# Mutating a minibinder against TrmO

The target is the bacterial tRNA (N6-threonylcarbamoyladenosine(37)-N6)-methyltransferase TrmO.

Target sequence: MSDYKIRPIGWVRSPLKERHEAPHQGRRAGVEAELIIEEVVLQGLEGIQTGDKLFVLCWLHMADRKTLRVHPKGNPAIPKRGVFATRSPDRPNPIGLCLVDVLAVEGPVLKVRGLDAVDGTPIVDLKPYICSLDT

Starting binder sequence: GNEGELTDEQLDARFKEIHTPRPGESPREFQRRQLEGMEEVQRRLRQKYKGMDPEDPEYIRAYRRDLAHIIKRFLAEKRKQERIRRRQQQ

This is the structural model for those sequences.
């Protein structure tokens, strides 16, 4: 069976420094971050505009990739579920999914709001939010 | 001269050209050309560090520091050219 390789397209620059900071709901709602995009894929930014919504797919490189069952929300009081019924970062292919607002498009830099990935997180893909497909 | 390295003056001159719309150029074509210009500058920066291990933390830190400098100049020139165009439209 052939292996498929994912190459990062950029990285996150964020004030968030640690993966397991306390999960206070409101603190992450307005976090502004930058997506720094690599030269080989810069043309892929053509057409992205301020005001757009984007799904950011990140590689959560610090994850435990052998995890198949987790307590939802990391709460041991909740019975474990299979990892694919959760959004746990600890999973075989730790792709994080986050919907963000584009605040500015500045060359290789996208300024965004609502990204919960920590500083330095590799970016593997960007996809537009399209209301007719995503609601 | 050196294809792998641009001085700050060379960067500013390149970015002035990149951020100056051409006659008949649509906004989409302008954005595409700006991205193409930045791609070339980033590729040249990458060549400054050719031969280094791409996973070496020292390389990653140095490349990203230099790239942040280049991005700052790219944006500064962009804002400058936008101000010039706005004054000419007065």

Every structure and binding outcome here is computed, and none has been measured.

## Round 1: R64→K

R64→K, in the binder's helix 3, scores below the starting design. R64 lies against target W11, whereas the lysine variant cannot be placed reliably on the target. Both side chains are positive, so arginine's flat guanidinium group may be what suits the indole ring. The start remains the working design.

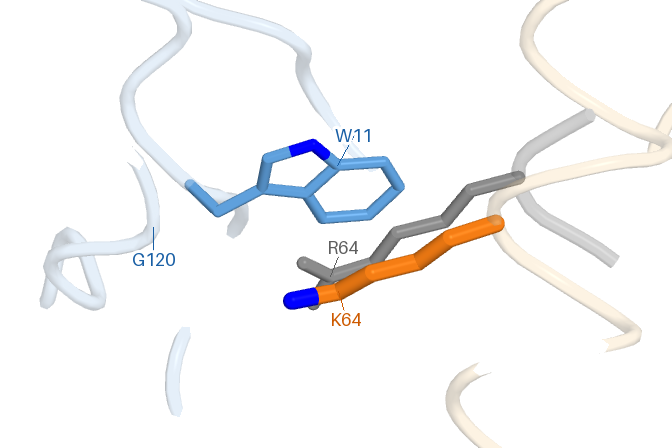
Binder R64→K near target W11 and G120, with the old side chain gray, the new one orange and target residues blue. Here and below, any dashes link polar atoms that lie close in one sampled model; the text goes by what most predictions agree on, which may be fewer bonds.

## Round 2: E39→D

With E39→D in the binder's helix 2, predicted affinity decreases sharply. The binder's glutamate touches target E39 and L42 and hydrogen-bonds to target Q43, while the aspartate variant has no dependable pose. Aspartate keeps the charge but is one methylene shorter, which suggests that reach matters. The glutamate stays.

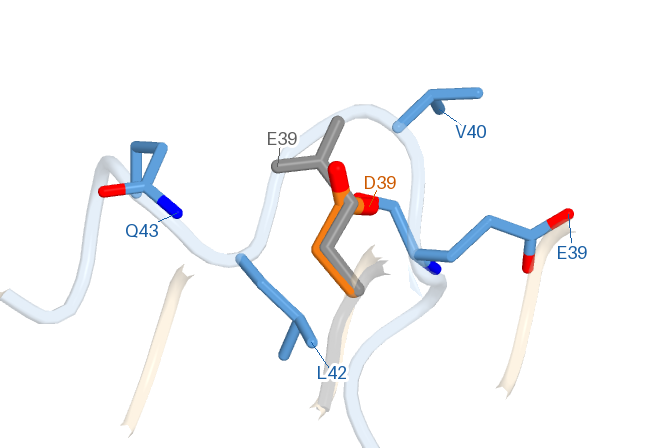
Binder E39→D, overlaid on the earlier design's pose, with target E39, L42 and Q43.

## Round 3: F74→Y

F74→Y, in helix 3, is expected to make a stronger binder. Both rings rest on target G107, where the lack of a side chain lets them approach the backbone. The new contacts appear elsewhere: binder L35 meets target L42, and binder Q42 hydrogen-bonds to the backbone of target I37. The added hydroxyl may shift how the binder sits, though its local contacts do not explain the gain. Y74 enters the working design.

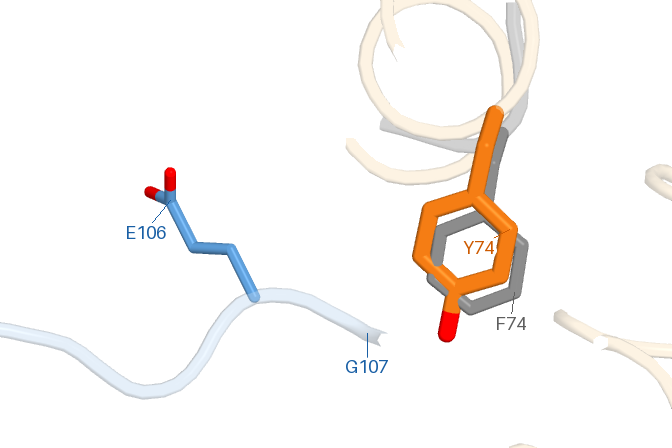
Binder F74→Y beside target E106 and G107.

## Round 4: R64→V

R64→V leaves the binder far less likely to bind, by the model. No convincing pose emerges once the arginine lying on target W11 is replaced. Valine is short and branched near the backbone, so it probably covers the indole poorly, and it is also less suited to a helix. R64 is retained.

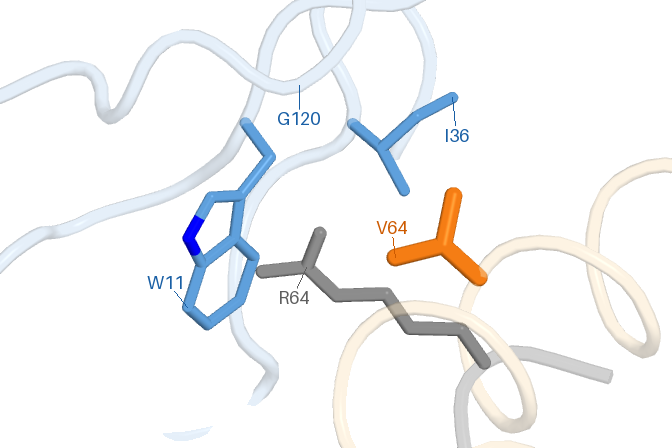
Binder R64→V with target W11, I36 and G120.

## Round 5: Q42→R and R64→F

Together, Q42→R in helix 2 and R64→F in helix 3 score far below the working design. Binder Q42 contacts target E39 and the backbone of target I37, and binder R64 covers target W11. The variant's position is too uncertain to assign new contacts. Either the longer arginine or the rigid phenyl ring could fit badly, and neither is kept.

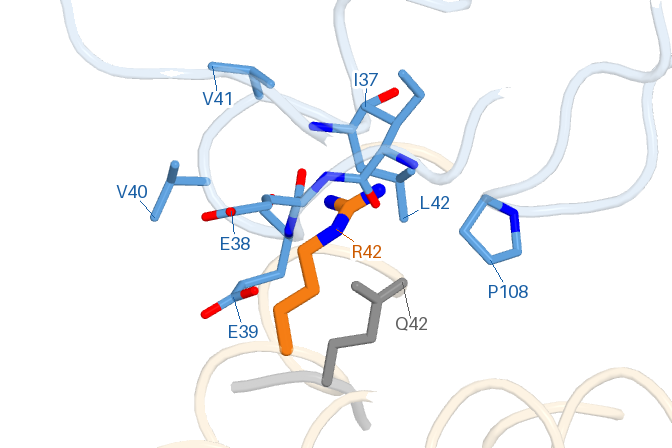
Binder Q42→R, overlaid on the earlier design's pose, near target I37, E38, E39 and P108.

## Round 6: E39→D and L67→F

Pairing E39→D with L67→F gives what is expected to be a much weaker binder. In the working design, binder E39 bonds to target Q43 and binder L67, in helix 3, leans on target W11. The variant has no trustworthy placement. Since the aspartate alone causes a large drop in round 2, this says little about phenylalanine. Both mutations are dropped.

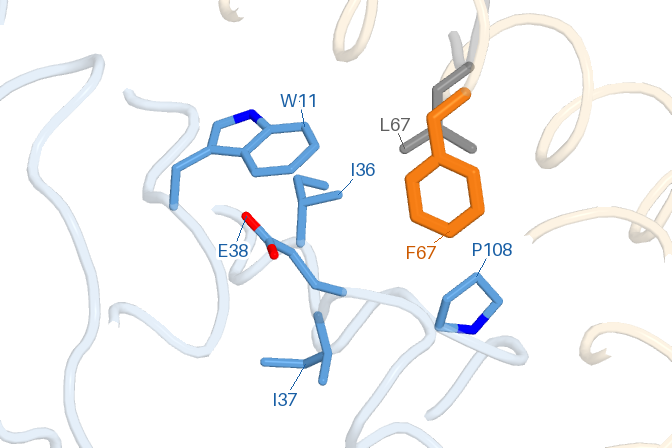
Binder L67→F near target W11, I36 and P108.

## Round 7: Q42→M and A68→L

With Q42→M and A68→L, predicted affinity increases. Binder M42 gives up glutamine's hydrogen bond to the target I37 backbone, but lies along target E38 and P108 as well as target E39. In helix 3, binder A68 only grazes target R13, whereas leucine rests against it. Both changes plausibly bury more surface, and their contributions cannot be separated. The working design takes both.

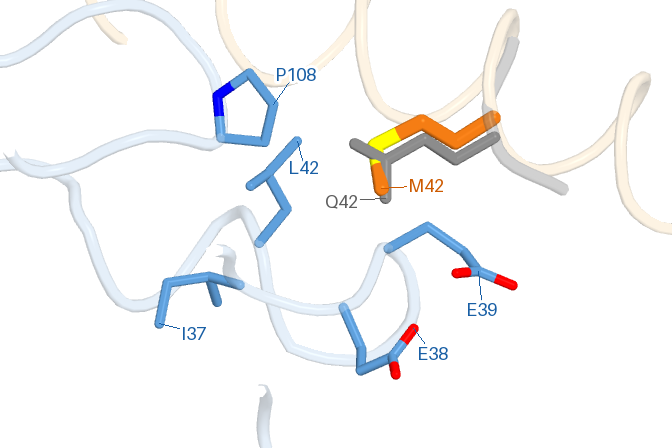
Binder Q42→M among target I37, E38, E39 and P108.

## Round 8: Y63→L and L68→I

Y63→L and L68→I, both in helix 3, make binding much less likely by the model. Binder Y63 hydrogen-bonds to target E39 and binder L68 touches target R13, but the variant cannot be positioned with confidence. Leucine lacks tyrosine's hydroxyl, and isoleucine moves bulk toward the backbone, so either could contribute. The working design is unchanged.

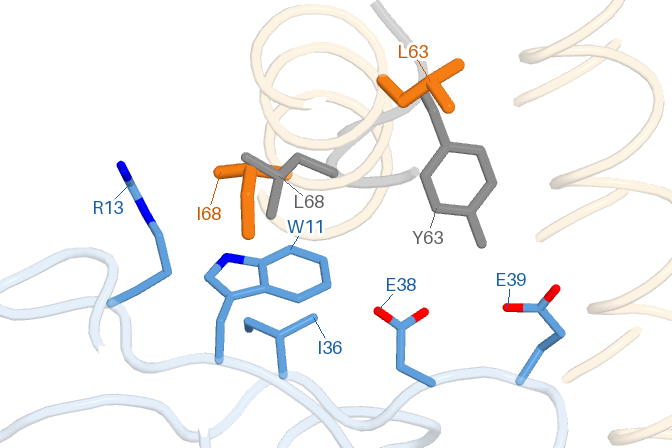
Binder L68→I and Y63→L with target W11, R13 and E39.

## Round 9: M42→I

M42→I scores below the working design. Isoleucine keeps the contact with target E39 but loses target E38 and P108, probably because it lacks methionine's length and flexibility. Elsewhere, binder L35 leaves target L42, and binder R79 comes close to the similarly charged target K111. M42 stays.

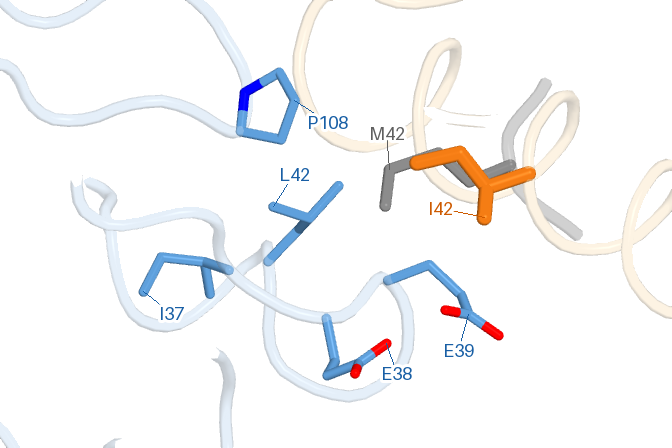
Binder M42→I beside target E38, E39 and P108.

## Round 10: M42→Q and Y74→F

M42→Q and Y74→F restore two starting residues, and predicted affinity decreases. Of methionine's partners, binder Q42 keeps only target E39, while binder F74 touches target G107 and P108. Binder Q31 and L35 lose target E46, and Q31 also loses its bond to the target G47 backbone. New contacts, from binder L35 to target G107 and from binder L68 to target W11 and I36, apparently do not compensate. L68 alone thus falls short of the working design, which keeps M42 and Y74.

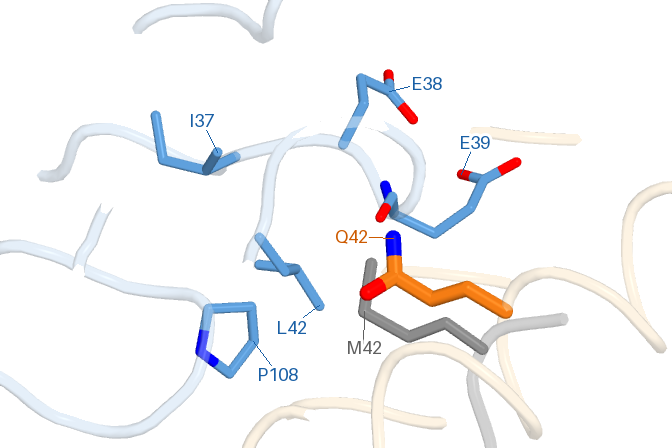
Binder M42→Q near target E38, E39 and P108.

## Round 11: L35→N

L35→N, in helix 2, is expected to give a weaker binder. Leucine fits against target L42, L45 and E46, whereas asparagine only brushes target L42 and G107. Binder R28 and Q31 also lose their contacts around target E46 and G47, although binder L68 gains target W11. A small polar amide seems a poor match for this leucine-lined patch, and L35 is retained.

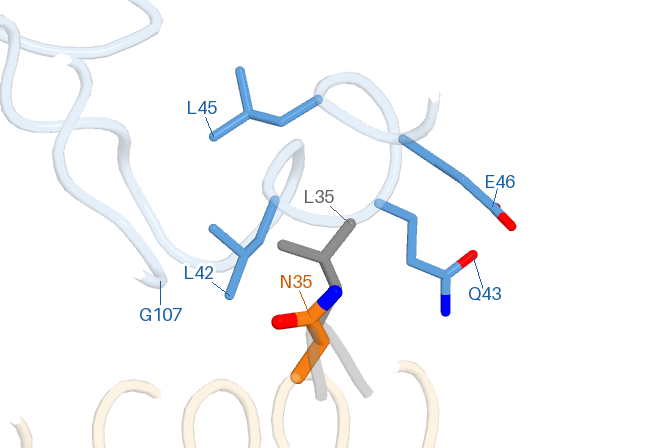
Binder L35→N with target L42, L45, E46 and G107.

## Round 12: L68→M

L68→M scores about level with the working design. Methionine lies against target R13 as leucine does, and binder Q31 loses its packing with target E46 at no evident cost. Either nonpolar side chain appears adequate beside the arginine. The working design keeps L68.

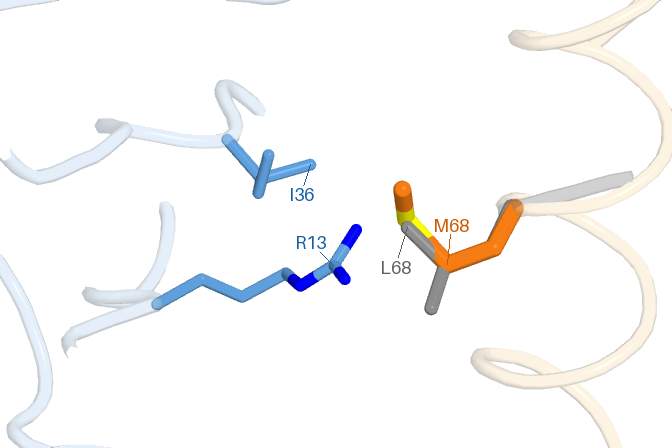
Binder L68→M beside target R13 and I36.

## Round 13: R32→Q and R64→K

The variant with R32→Q and R64→K is less likely to bind, by the model. In helix 2, binder R32 packs and forms a salt bridge with target E46, while glutamine instead hydrogen-bonds to target Q43. Binder R28 switches from packing to a salt bridge with target E46, and binder Q31 loses target E46 and G47. Binder K64 does reach target W11 here, but it scores lower on its own in round 1, so the decline cannot be pinned on Q32. Neither mutation is carried forward.

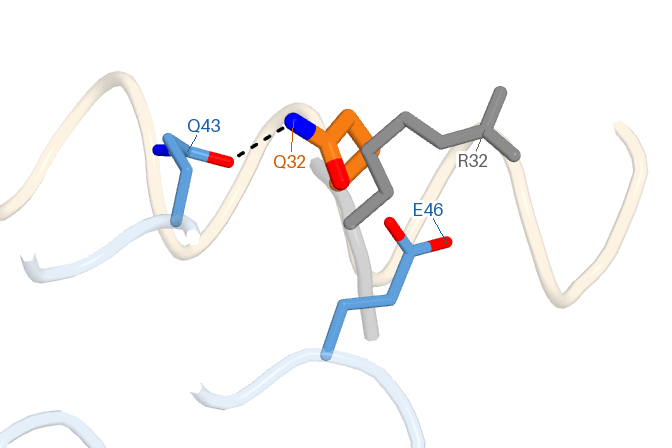
Binder R32→Q near target Q43 and E46.

## Round 14: L75→R

With L75→R in helix 3, predicted affinity increases greatly. Leucine simply rests on target E106. Arginine keeps that contact and forms salt bridges with target E34 and E106, which seem to outweigh the nearby positive charge of target R13. Around it, binder K78 pairs with target E106, binder Y74 hydrogen-bonds to the target G107 backbone, and binder I71 reaches target I36. Binder L35 loses target L42. R75 joins the working design.

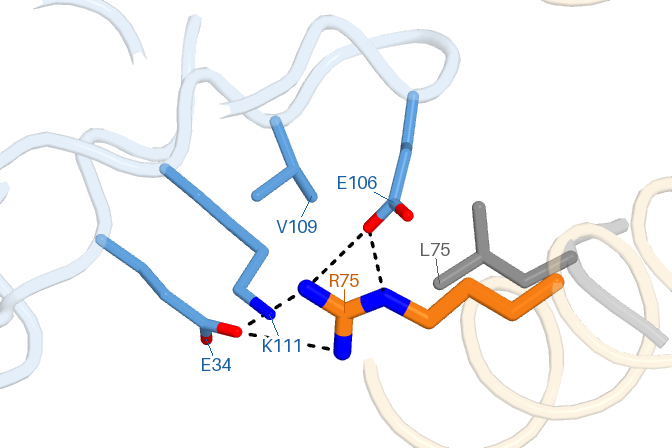
Binder L75→R with target E34, E106, V109 and K111.

## Round 15: E36→N

E36→N, in helix 2, leaves predicted affinity about the same. The glutamate hardly reaches target Q43, while asparagine hydrogen-bonds to it. Such a bond may gain little if it merely replaces bonds to water. Binder E36 stays.

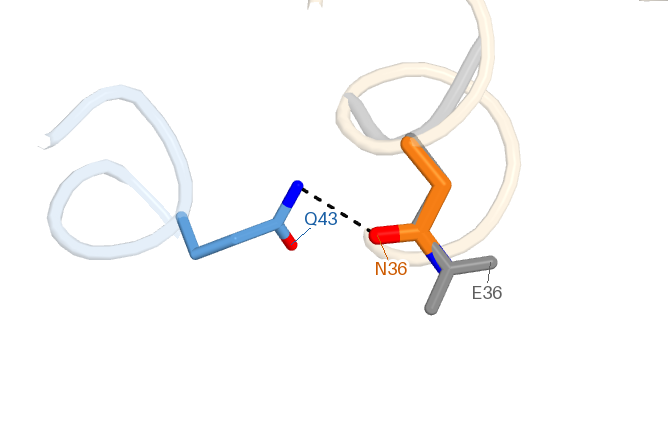
Binder E36→N beside target Q43.

## Round 16: R32→N and K78→Y

R32→N with K78→Y scores far below the working design. The salt bridges from binder R32 to target E46 and from binder K78, in helix 3, to target E106 give way to glancing contacts. Binder Q31 loses target E46 and its bond to the target I48 backbone, and binder L35 trades target L45 for L42 and G107. Binder R79 picks up a salt bridge with target E106, evidently not enough to compensate. Losing the original charge pairs is a likely cause, though each mutation's share is unknown. Both are discarded.

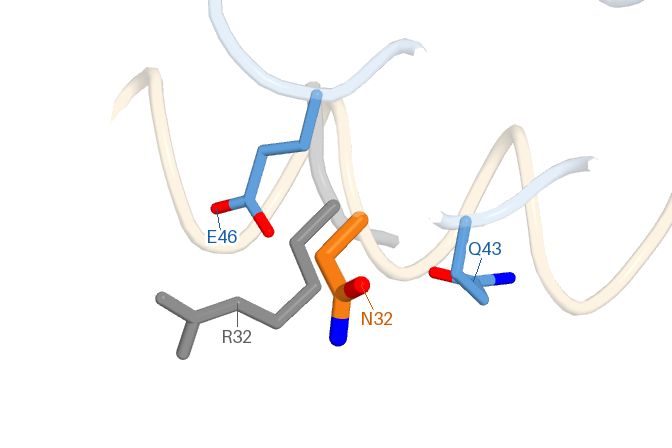
Binder R32→N with target Q43 and E46.

## Round 17: E39→R

After E39→R, the binder is about as likely to bind as before, by the model. Arginine gives up the bond to target Q43, and forms a salt bridge and a backbone hydrogen bond with target E39. Binder R43 also meets target E39, and binder L35 regains target L42. However, binder R46 loses its salt bridge with target E38, and binder Y63 its bond to target E39. These changes may cancel. Taken with round 2, this suggests that length matters more than charge here. Binder E39 remains.

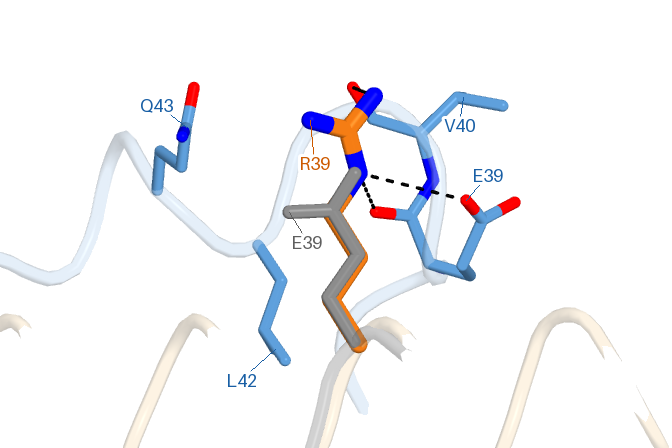
Binder E39→R near target E39, L42 and Q43.

## Round 18: N2→G

N2→G makes no appreciable difference to predicted affinity. The position lies in a loop at the binder's N-terminus, where neither residue makes lasting contact with the target. N2 is kept.

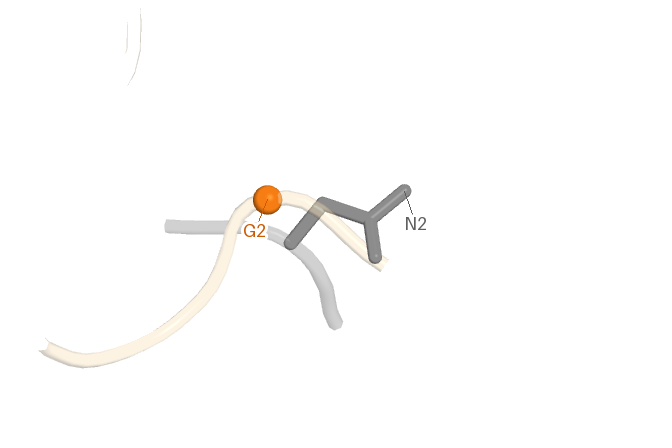
Binder N2→G, with no target residue close enough to be drawn.

## Round 19: R28→Q

R28→Q, in helix 2, scores about the same as the working design. Arginine lies against target E46, and glutamine hydrogen-bonds to it instead. The charge may be dispensable because binder R32 already pairs with that glutamate. R28 stays.

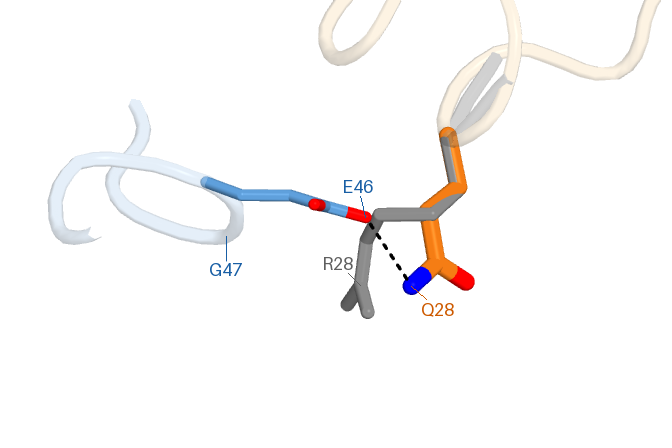
Binder R28→Q beside target E46 and G47.

## The final design

The best design is the one from round 14, carrying Q42→M, A68→L, F74→Y and L75→R. It is expected to be a much stronger binder than the start, and its interface is modelled with confidence.

Final sequence: GNEGELTDEQLDARFKEIHTPRPGESPREFQRRQLEGMEEVMRRLRQKYKGMDPEDPEYIRAYRRDLLHIIKRYRAEKRKQERIRRRQQQ

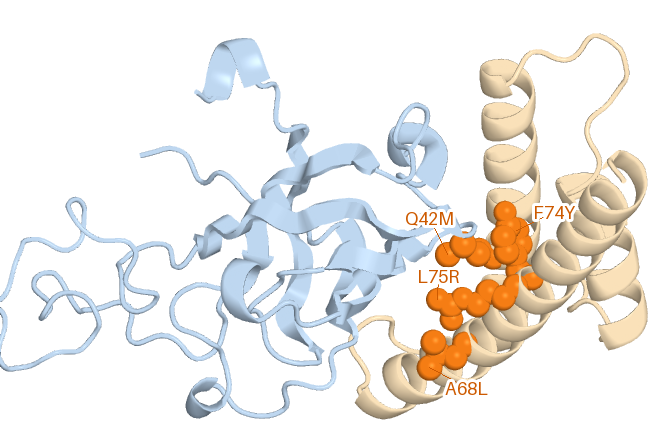
The final complex, with the target pale blue, the binder pale orange and side chains that differ from the start as orange spheres.

## What this target wants from a binder

The predictions favor two helices with nonpolar contacts in the middle and positive side chains facing the target's glutamates. The clearest single gain is arginine at binder position 75, between target E34 and E106. Further salt bridges link binder K78 to target E106, binder R32 to target E46, and binder R46 to target E38 and E39.

On the binder's helix 2, they favor leucine at 35 against target L45, a long side chain of either charge at 39, and flexible methionine at 42 reaching target P108. On helix 3, they favor arginine at 64 over target W11, leucine or methionine at 68 beside target R13, and tyrosine at 74 on target G107. Binder Q31, M38, Y63, L67 and I71 also line the interface, but none is mutated on its own.

The predictions argue against shortening binder position 39 to aspartate, placing asparagine at 35 or isoleucine at 42, replacing R64, or removing the R32 and K78 charges together. An extra hydrogen bond, as at binder position 36, need not raise predicted affinity.